The target was xanthine phosphoribosyltransferase: MYDKNFVSMDQMPVIVSDLVSDIDEAGISPKVIIAISKGGLIPATMISYYYDCPIVTYDPVEDCFSTNNDISSECIIVDDVIDTGNTVNSVISLLEDEFFFTKEDISRIRVASIFATRNNTIVDFYHDEISYHDSVSFEFKQFI

The starting antibody Fv, with VH and VL each numbered sequentially: VH: QITLKESGPTLVKPTQTLTLTCTFSGFSLSTRGGNVSWIRQPPGKALEWLASILAEDNVLYNPSLKSRLTVTKDTSKNQVVLTMTNMDPVDTATYYCARADGSIFDYWGQGTLVTVSS VL: DIQMTQSPSSLSTSVGDRVTITCRASQDIDKYLAWYQQKPGKAPKLLIYDATTLQSGVASRFSGSGSGTDFTFTISSLQPEDVATYFCQQYYARPLTFGQGTKLEIK

Co-folded model of the target and the binder:
Amino acid sequence: MYDKNFVSMDQMPVIVSDLVSDIDEAGISPKVIIAISKGGLIPATMISYYYDCPIVTYDPVEDCFSTNNDISSECIIVDDVIDTGNTVNSVISLLEDEFFFTKEDISRIRVASIFATRNNTIVDFYHDEISYHDSVSFEFKQFI
Amino acid sequence: QITLKESGPTLVKPTQTLTLTCTFSGFSLSTRGGNVSWIRQPPGKALEWLASILAEDNVLYNPSLKSRLTVTKDTSKNQVVLTMTNMDPVDTATYYCARADGSIFDYWGQGTLVTVSS
Amino acid sequence: DIQMTQSPSSLSTSVGDRVTITCRASQDIDKYLAWYQQKPGKAPKLLIYDATTLQSGVASRFSGSGSGTDFTFTISSLQPEDVATYFCQQYYARPLTFGQGTKLEIK
């Protein structure tokens, strides 16, 4: 049995403030935010406003970016929940294949989410850790 | 089966422009992961990476040679073209085109020796 | 640029012998090193990538080790068909750079 994790819209500014505080403490200054569509769009947008930098959307269905402009290795990949990291790995593969990112370029990439599962190894910044069996709901996803 | 083949002149005079064509089959530059690189080897010396062409209009050049190099592609013909200006005898080398998997080269052409002399 | 230095420049040894070739990078390149074989008059062939991983179809007598700045390529038991020049390549950073090569001959 696990507790349901609910994130309200009122919590989002606090969560993102803590995330950008951690990013700043690590000495990271992104030139672009890569948002994993759609769950990553709200947190990525808030982070992009904080850093006053461009945002680019990654579409996991089409395996493409919304634009090839502004792509830089000085980036943060953002999603709402990162479980296996498969989607992040798809973004990295796209950057290698289409933008010829070297291993040095990849070493600069950072990954942020609101939640990360206990078994993930690729998230650099997250608000809270969840277990495999936890469910998570976001108020911003619940419009019908 | 993936193959690549270099074609072009084998003798070039100093100051002239070299144009080499890489013709390939078994993969496409119009699909993800399609890329071609140019690499040269002067006689008895190390291989030198020259350039890689990736997505449309996305070319990466060796900075030491960037001002002299242009790489273009014609995806309908499965061809990549290297142009190198102001050739000098030190540019005498075997020129290879290769397919990269990431930044390693898993398929190579047979190479073409280009001699630069008066 | 990352300079790659190989040792020895040439090596002559007998069939069945263990062969060891080294490659040193001028800076830490983690595991991002490849080894190539080039036979006379032929294009290079990729043998090993990520310092230790054999490319598909490559004989198990070839192996690689190392990380950081110091890397080793080994042939456990030299065969006649292994006469070639062997190169390392770093792919940690641009420009991509190669070692000068080690020429392997049979006595």
């Amino acid at each position: 049995m696990y507790d349901k994790n609910f994130v309200s819209m009122d919590q989002m500014p606090v969560i993102v403030s803590d995330l950008v505080s951690d990013i700043d403490e690590a000495g990271i200054s992104p030139k672009v935010i890569i948002a994993i569509s759609k769950g990553g769009l709200i947190p990525a947008t808030m982070i992009s406003y904080y850093y006053d930098c461009p945002i680019v959307t990654y579409d996991p269905v089409e395996d493409c970016f919304s634009t090839n402009n502004d792509i830089s290795s000085e980036c943060i990949i953002v999603d709402d929940v990162i479980d296996t990291g498969n989607t992040v790995n798809s973004v990295i593969s796209l950057l290698e294949d289409e933008f010829f990112f070297t291993k040095e370029d990849i070493s600069r990439i950072r990954v942020a989410s609101i939640f990360a599962t206990r078994n993930n190894t690729i998230v650099d910044f997250y608000h809270d850790e969840i277990s495999y069996h936890d469910s998570v709901s976001f108020e911003f996803k619940q419009f019908i | 089966q993936i193959t690549l083949k270099e074609s072009g002149p084998t003798l070039v005079k100093p100051t002239q422009t070299l144009t080499l064509t890489c013709t390939f089959s078994g993969f496409s530059l119009s699909t993800r992961g399609g890329n071609v690189s140019w690499i040269r080897q002067p006689p008895g010396k190390a291989l030198e990476w020259l350039a890689s062409i990736l997505a449309e209009d996305n070319v990466l050049y060796n900075p030491s040679l960037k001002s002299r190099l242009t790489v273009t592609k014609d995806t309908s013909k499965n061809q990549v073209v290297l142009t190198m200006t102001n050739m000098d005898p030190v540019d005498t080398a075997t020129y290879y085109c290769a397919r990269a998997d990431g930044s390693i080269f898993d398929y190579w052409g047979q190479g073409t020796l280009v001699t630069v002399s008066s | 640029d990352i300079q790659m230095t190989q040792s020895p420049s040439s090596l002559s040894t007998s069939v069945g012998d263990r062969v060891t070739i080294t490659c040193r990078a001028s800076q830490d390149i983690d595991k991002y090193l490849a080894w190539y074989q080039q036979k006379p008059g032929k294009a290079p062939k990729l043998l090993i990538y990520d310092a230790t991983t054999l490319q598909s179809g490559v004989a198990s007598r070839f192996s690689g080790s190392g990380s950081g700045t110091d890397f080793t390529f080994t042939i456990s038991s030299l065969q006649p068909e292994d006469v070639a020049t062997y190169f390392c390549q770093q792919y940690y950073a641009r420009p991509l750079t190669f070692g000068q090569g080690t020429k392997l001959e049979i006595k």

None of these antibodies was made or assayed, so every structure and every effect on binding is a prediction.

The first candidate had arginine in place of VL Ala93 and tyrosine in place of VL Arg94, both in CDR-L3. Predicted affinity fell, and the start remained the running best. Ala93 had rested against target Glu104, while Arg94 had hydrogen-bonded to the target backbone at Phe100, lain along Thr102 and formed a salt bridge with Asp105. The variant could not be placed reliably. Losing that salt bridge was a plausible cost, but either edit could have been responsible.

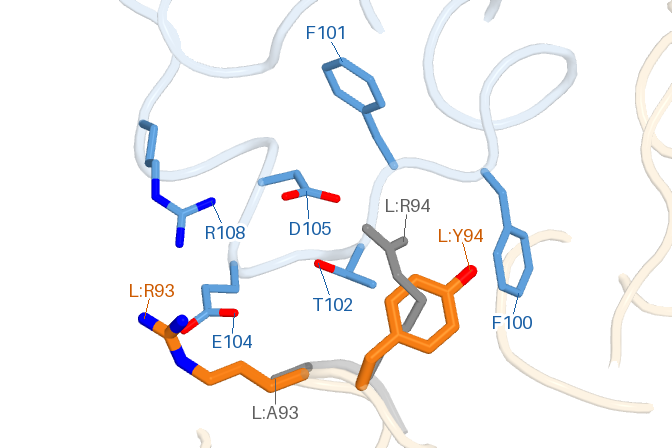
Tyrosine in place of VL Arg94 and arginine in place of VL Ala93, laid onto the earlier pose, with old side chains gray, new ones orange and target residues, including Phe100, Glu104 and Asp105, blue. Each close-up shows one of several predicted models, with close polar atoms joined by dashes; the description keeps to bonds found in a majority of the models.

Next came glycine in place of VH Asn35 in CDR-H1, with glutamate in place of VL Tyr32 in CDR-L1. Predicted affinity rose, and both edits were carried forward. Asn35 had made no consistent contact, and the glycine only grazed target Phe100. Glu32 lay against target Lys103, as the tyrosine had, and nearby VL Asp30 gained a salt bridge to that lysine, although VH Arg32 lost a hydrogen bond to the backbone of target Ser93. More acidic surroundings for the lysine or more room for the phenylalanine could each have helped.

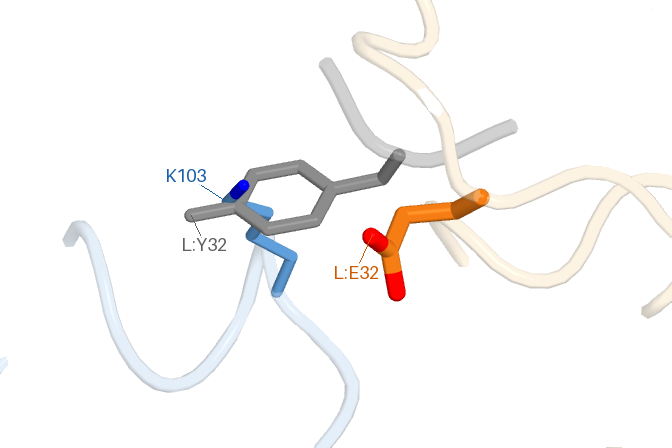
Glutamate in place of VL Tyr32, beside target Lys103.

With tyrosine in place of VH Gly35 and phenylalanine in place of VH Ala100 in CDR-H3, predicted affinity fell sharply, and neither edit was kept. Both small residues had bordered target Phe100, the alanine packing directly against it. No dependable model of the complex emerged, but two added rings may have filled the space that the target's own ring needed.

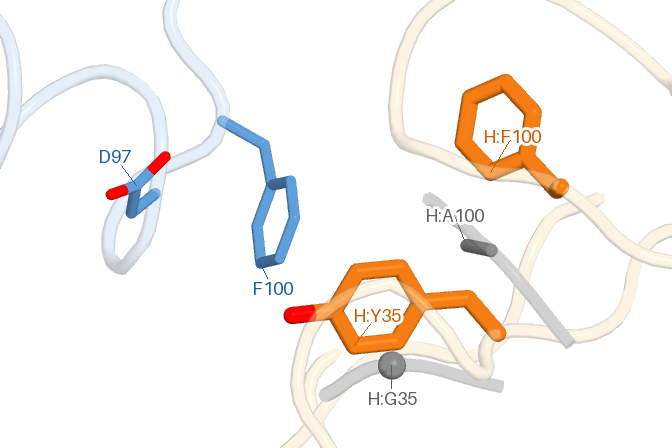
Tyrosine in place of VH Gly35 and phenylalanine in place of VH Ala100, with target Asp97 and Phe100.

Asparagine in place of VH Ser103, in CDR-H3, sent predicted affinity far below that of the running best, so the serine stayed. It had only brushed target Phe100 and Thr102, and the variant's position on the target was uncertain. Such light contacts did not explain so large a fall.

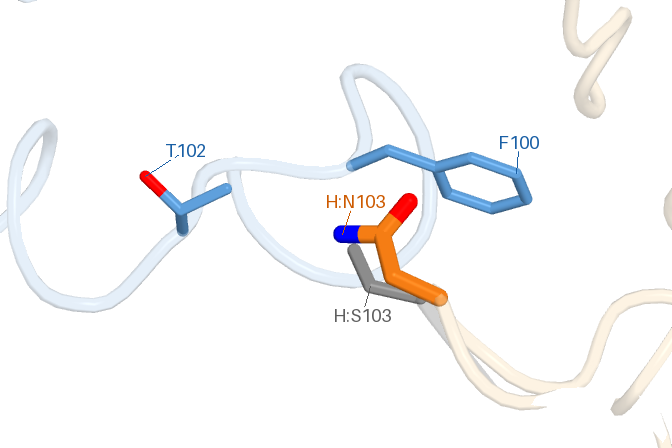
Asparagine in place of VH Ser103, laid onto the earlier pose near target Phe100 and Thr102.

The next candidate carried tyrosine in place of VL Ala93. Predicted affinity dropped steeply, and the edit was set aside. The alanine's methyl group had sat against target Glu104, between two VL residues that hydrogen-bonded to the target. The variant gave no trustworthy arrangement to inspect, but a bulky ring probably could not fit where the chains ran so close.

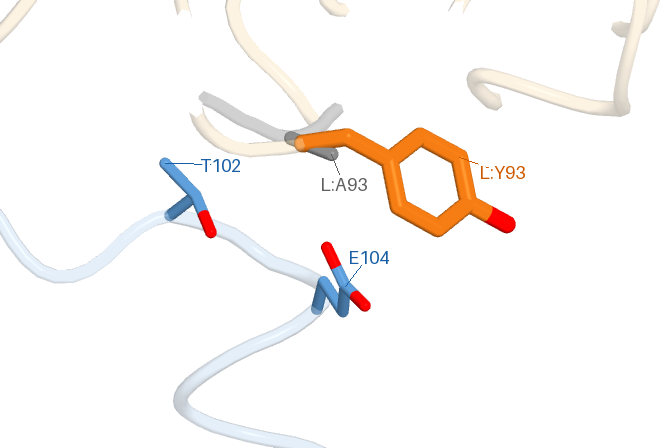
Tyrosine in place of VL Ala93, with target Thr102 and Glu104.

Putting asparagine in place of VL Arg94 lowered predicted affinity, leaving the running best unchanged. The new contacts could not be assigned with confidence. Shorter and uncharged, asparagine could not reproduce the salt bridge to target Asp105 and might not have reached the backbone of target Phe100. Both candidates lacking this arginine had lost ground, suggesting that its charge and reach mattered.

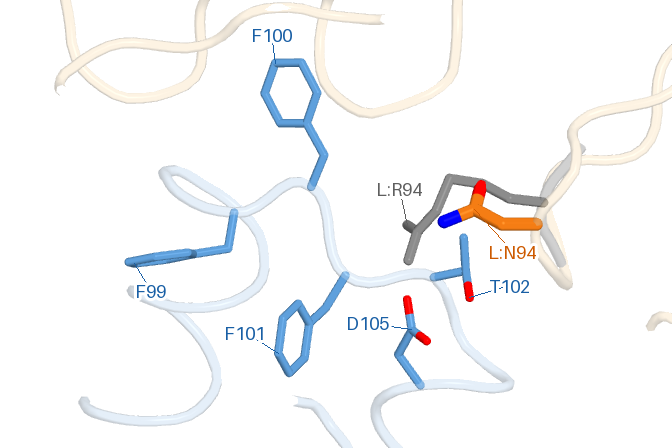
Asparagine in place of VL Arg94, near target Phe100, Thr102 and Asp105.

In CDR-H2, phenylalanine in place of VH Asn58 left predicted affinity about level and was not retained. The asparagine had skimmed target Glu98 and Phe99, whereas the new ring packed against Phe99, and VL Glu32 gained a salt bridge with target Lys103. These added contacts brought no evident benefit, for reasons the model did not reveal.

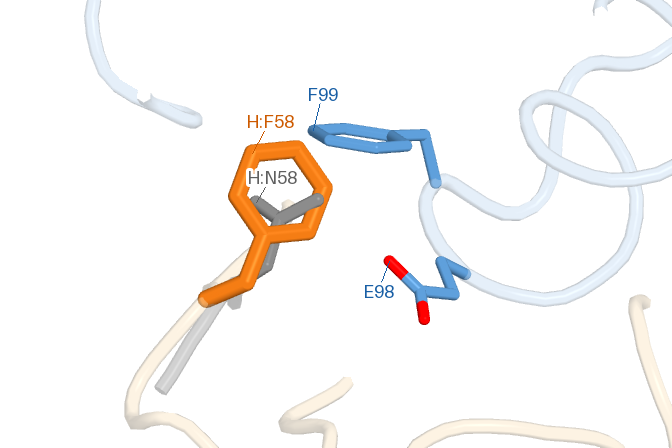
Phenylalanine in place of VH Asn58, beside target Glu98 and Phe99.

Another candidate combined valine in place of VH Leu54 in CDR-H2 with tryptophan in place of VL Tyr92 in CDR-L3. Predicted affinity hardly moved, and the running best stood. The leucine had touched target Phe99 and Phe100, while the valine touched Glu98 and Phe100. Tryptophan preserved the tyrosine's packing against target Lys103 and Glu104 and its main-chain hydrogen bonds to Thr102 and Glu104, though VL Arg94 no longer lay against Thr102. Together, these conservative edits appeared to do much the same job as the originals.

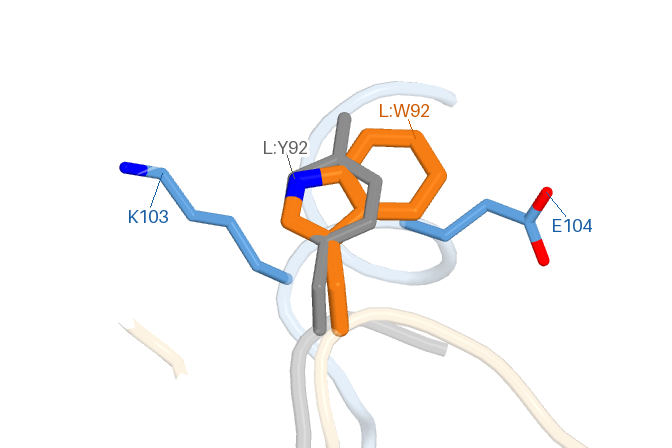
Tryptophan in place of VL Tyr92, with target Lys103 and Glu104.

Asparagine in place of VH Ser103 then returned, accompanied by glutamate in place of VL Asp30 in CDR-L1. Predicted affinity rose, making this the running best. Where the serine had made only glancing contact, the longer amide hydrogen-bonded to the backbone of target Phe100. Glu30 scarcely reached target Lys103, giving up the aspartate's packing and salt bridge. The new hydrogen bond may have helped, but the same asparagine alone had caused a large fall. Its effect therefore seemed to depend on the VL edit, in a way the contacts did not explain.

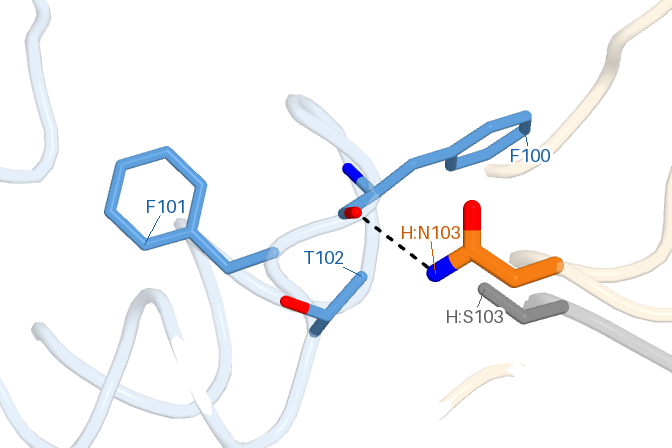
Asparagine in place of VH Ser103, with target Phe100, Phe101 and Thr102.

With phenylalanine in place of VL Tyr92, predicted affinity fell a long way, and the tyrosine was kept. The variant had no reliable bound structure. Only a hydroxyl had been removed, and the tyrosine's hydrogen bonds to the target had come from its main chain, so the contacts offered no clear cause. Since tryptophan had been tolerated in an earlier pair of edits, an aromatic side chain with a polar group may have been what this position needed.

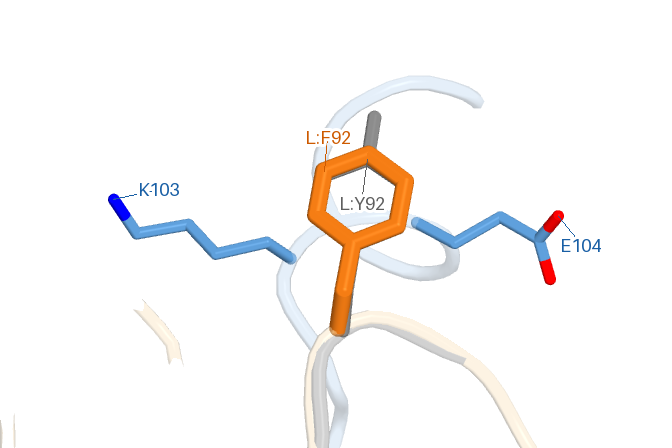
Phenylalanine in place of VL Tyr92, laid onto the earlier pose beside target Lys103 and Glu104.

Lysine in place of VH Gly102, in CDR-H3, produced a large rise in predicted affinity and was carried forward. The glycine had hardly met target Phe100. The lysine packed against that ring and target Glu96, and formed a salt bridge with Asp97. VH Arg32 also shifted its packing from target Glu98 to Leu94 and Asp97, pairing with the latter's charge. Lysine probably suited this spot because it offered a hydrocarbon stem to the ring and a positive tip to the acid.

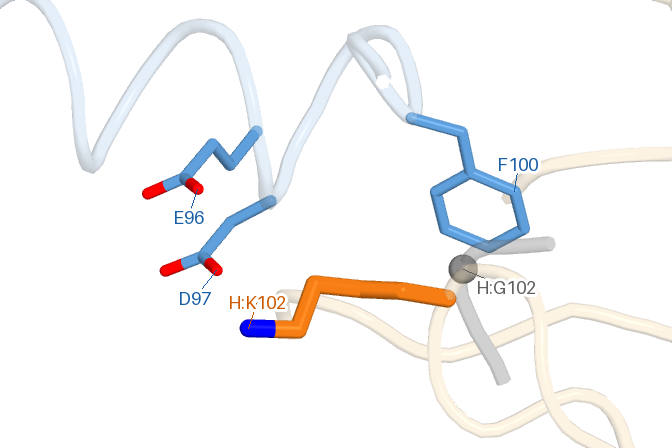
Lysine in place of VH Gly102, among target Glu96, Asp97 and Phe100.

Tyrosine in place of VH Lys102 followed. Predicted affinity fell heavily, so the lysine remained. The tyrosine could not be located with any certainty, but a neutral ring could not have kept the salt bridge to target Asp97, and it may have fitted less easily beside target Phe100 than a flexible chain.

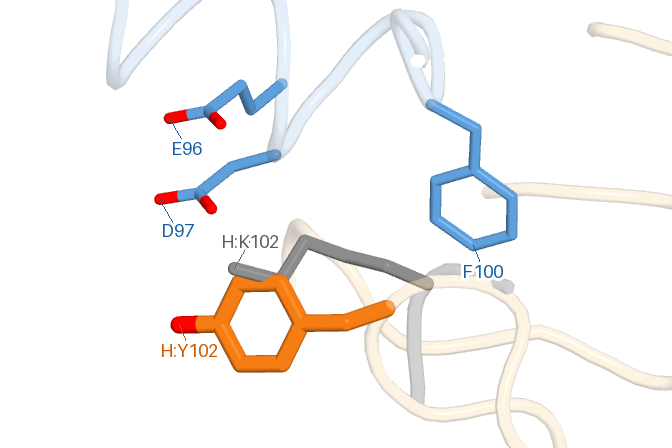
Tyrosine in place of VH Lys102, laid onto the earlier pose near target Glu96, Asp97 and Phe100.

Asparagine in place of VH Glu56, in CDR-H2, raised predicted affinity and joined the running best. The glutamate had hydrogen-bonded to target Asn68. The asparagine instead nestled against target Asn68 and Phe99 and hydrogen-bonded to the backbone of Glu98. Meanwhile VH Arg32 exchanged its salt bridge with target Asp63 for a hydrogen bond to that residue's backbone, stopped packing against Leu94 and Asp97, and formed a salt bridge with Glu98. Removing a negative charge near this acidic surface, while adding a hydrogen-bond donor, was a likely reason for the gain.

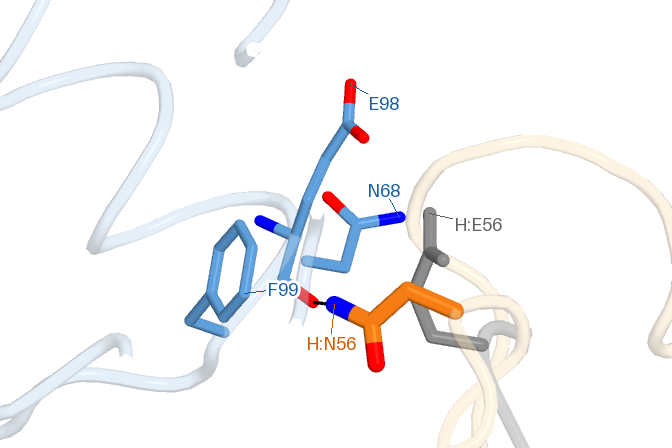
Asparagine in place of VH Glu56, with target Asn68, Glu98 and Phe99.

When leucine stood in place of VH Ala100, predicted affinity fell, and the edit was dropped. Both side chains packed against target Phe100, but with leucine, VH Asn58 lost its hydrogen bond to the backbone of target Asn68. The extra bulk may have nudged the target out of position, consistent with the earlier fall when phenylalanine occupied this site as part of a pair.

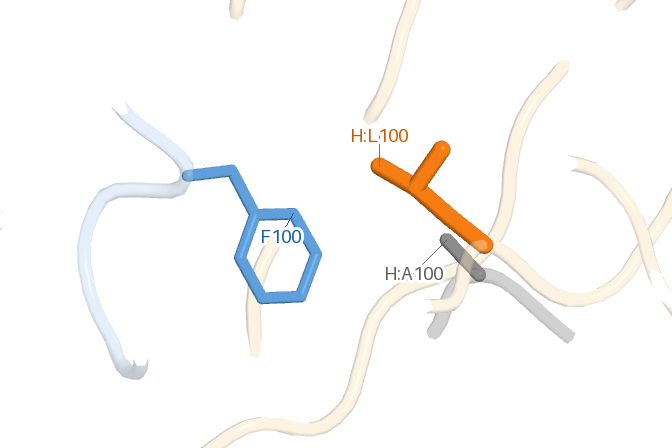
Leucine in place of VH Ala100, beside target Phe100.

The best design overall carried VH Gly35, Asn56, Lys102 and Asn103 with VL Glu30 and Glu32. Its interface was modelled with confidence, and its predicted affinity was far above that of the start.

Its sequence was: VH: QITLKESGPTLVKPTQTLTLTCTFSGFSLSTRGGGVSWIRQPPGKALEWLASILANDNVLYNPSLKSRLTVTKDTSKNQVVLTMTNMDPVDTATYYCARADKNIFDYWGQGTLVTVSS VL: DIQMTQSPSSLSTSVGDRVTITCRASQDIEKELAWYQQKPGKAPKLLIYDATTLQSGVASRFSGSGSGTDFTFTISSLQPEDVATYFCQQYYARPLTFGQGTKLEIK

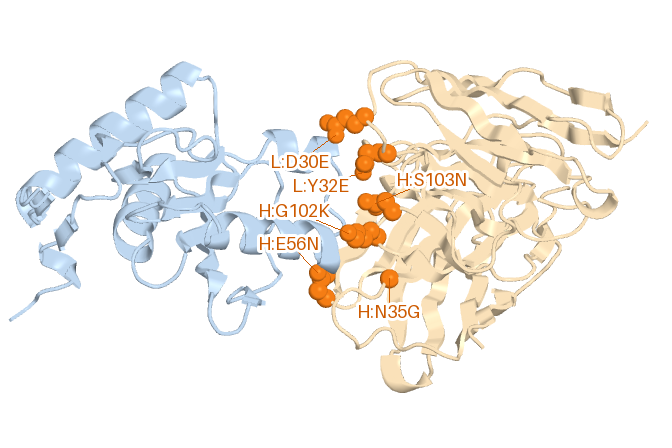
The whole final complex, with the target pale blue, the antibody pale orange and side chains that differ from the start as orange spheres.

Overall, the predictions favored an antibody that enclosed target Phe99 and Phe100 and complemented the charges on either side. Around the rings, that meant aliphatic packing from VH Leu54, a small residue at VH 100, and asparagines at VH 56 and 58 bonding to the target backbone. VH Asn103 did likewise, but was favored only together with VL Glu30. Long, positive side chains at VH 32, VH 102 and VL 94 met target Glu98, Asp97 and Asp105, respectively, while VL Glu32, favored jointly with VH Gly35, faced target Lys103. Along target Thr102 to Glu104, the preference was for tyrosine, or perhaps tryptophan, at VL 92 and a small alanine at VL 93. The predictions argued against bulk at VL 93, VH 100 and possibly VH 35, against phenylalanine at VL 92 or an acid at VH 56, and against giving up the positive charge at VH 102 or VL 94.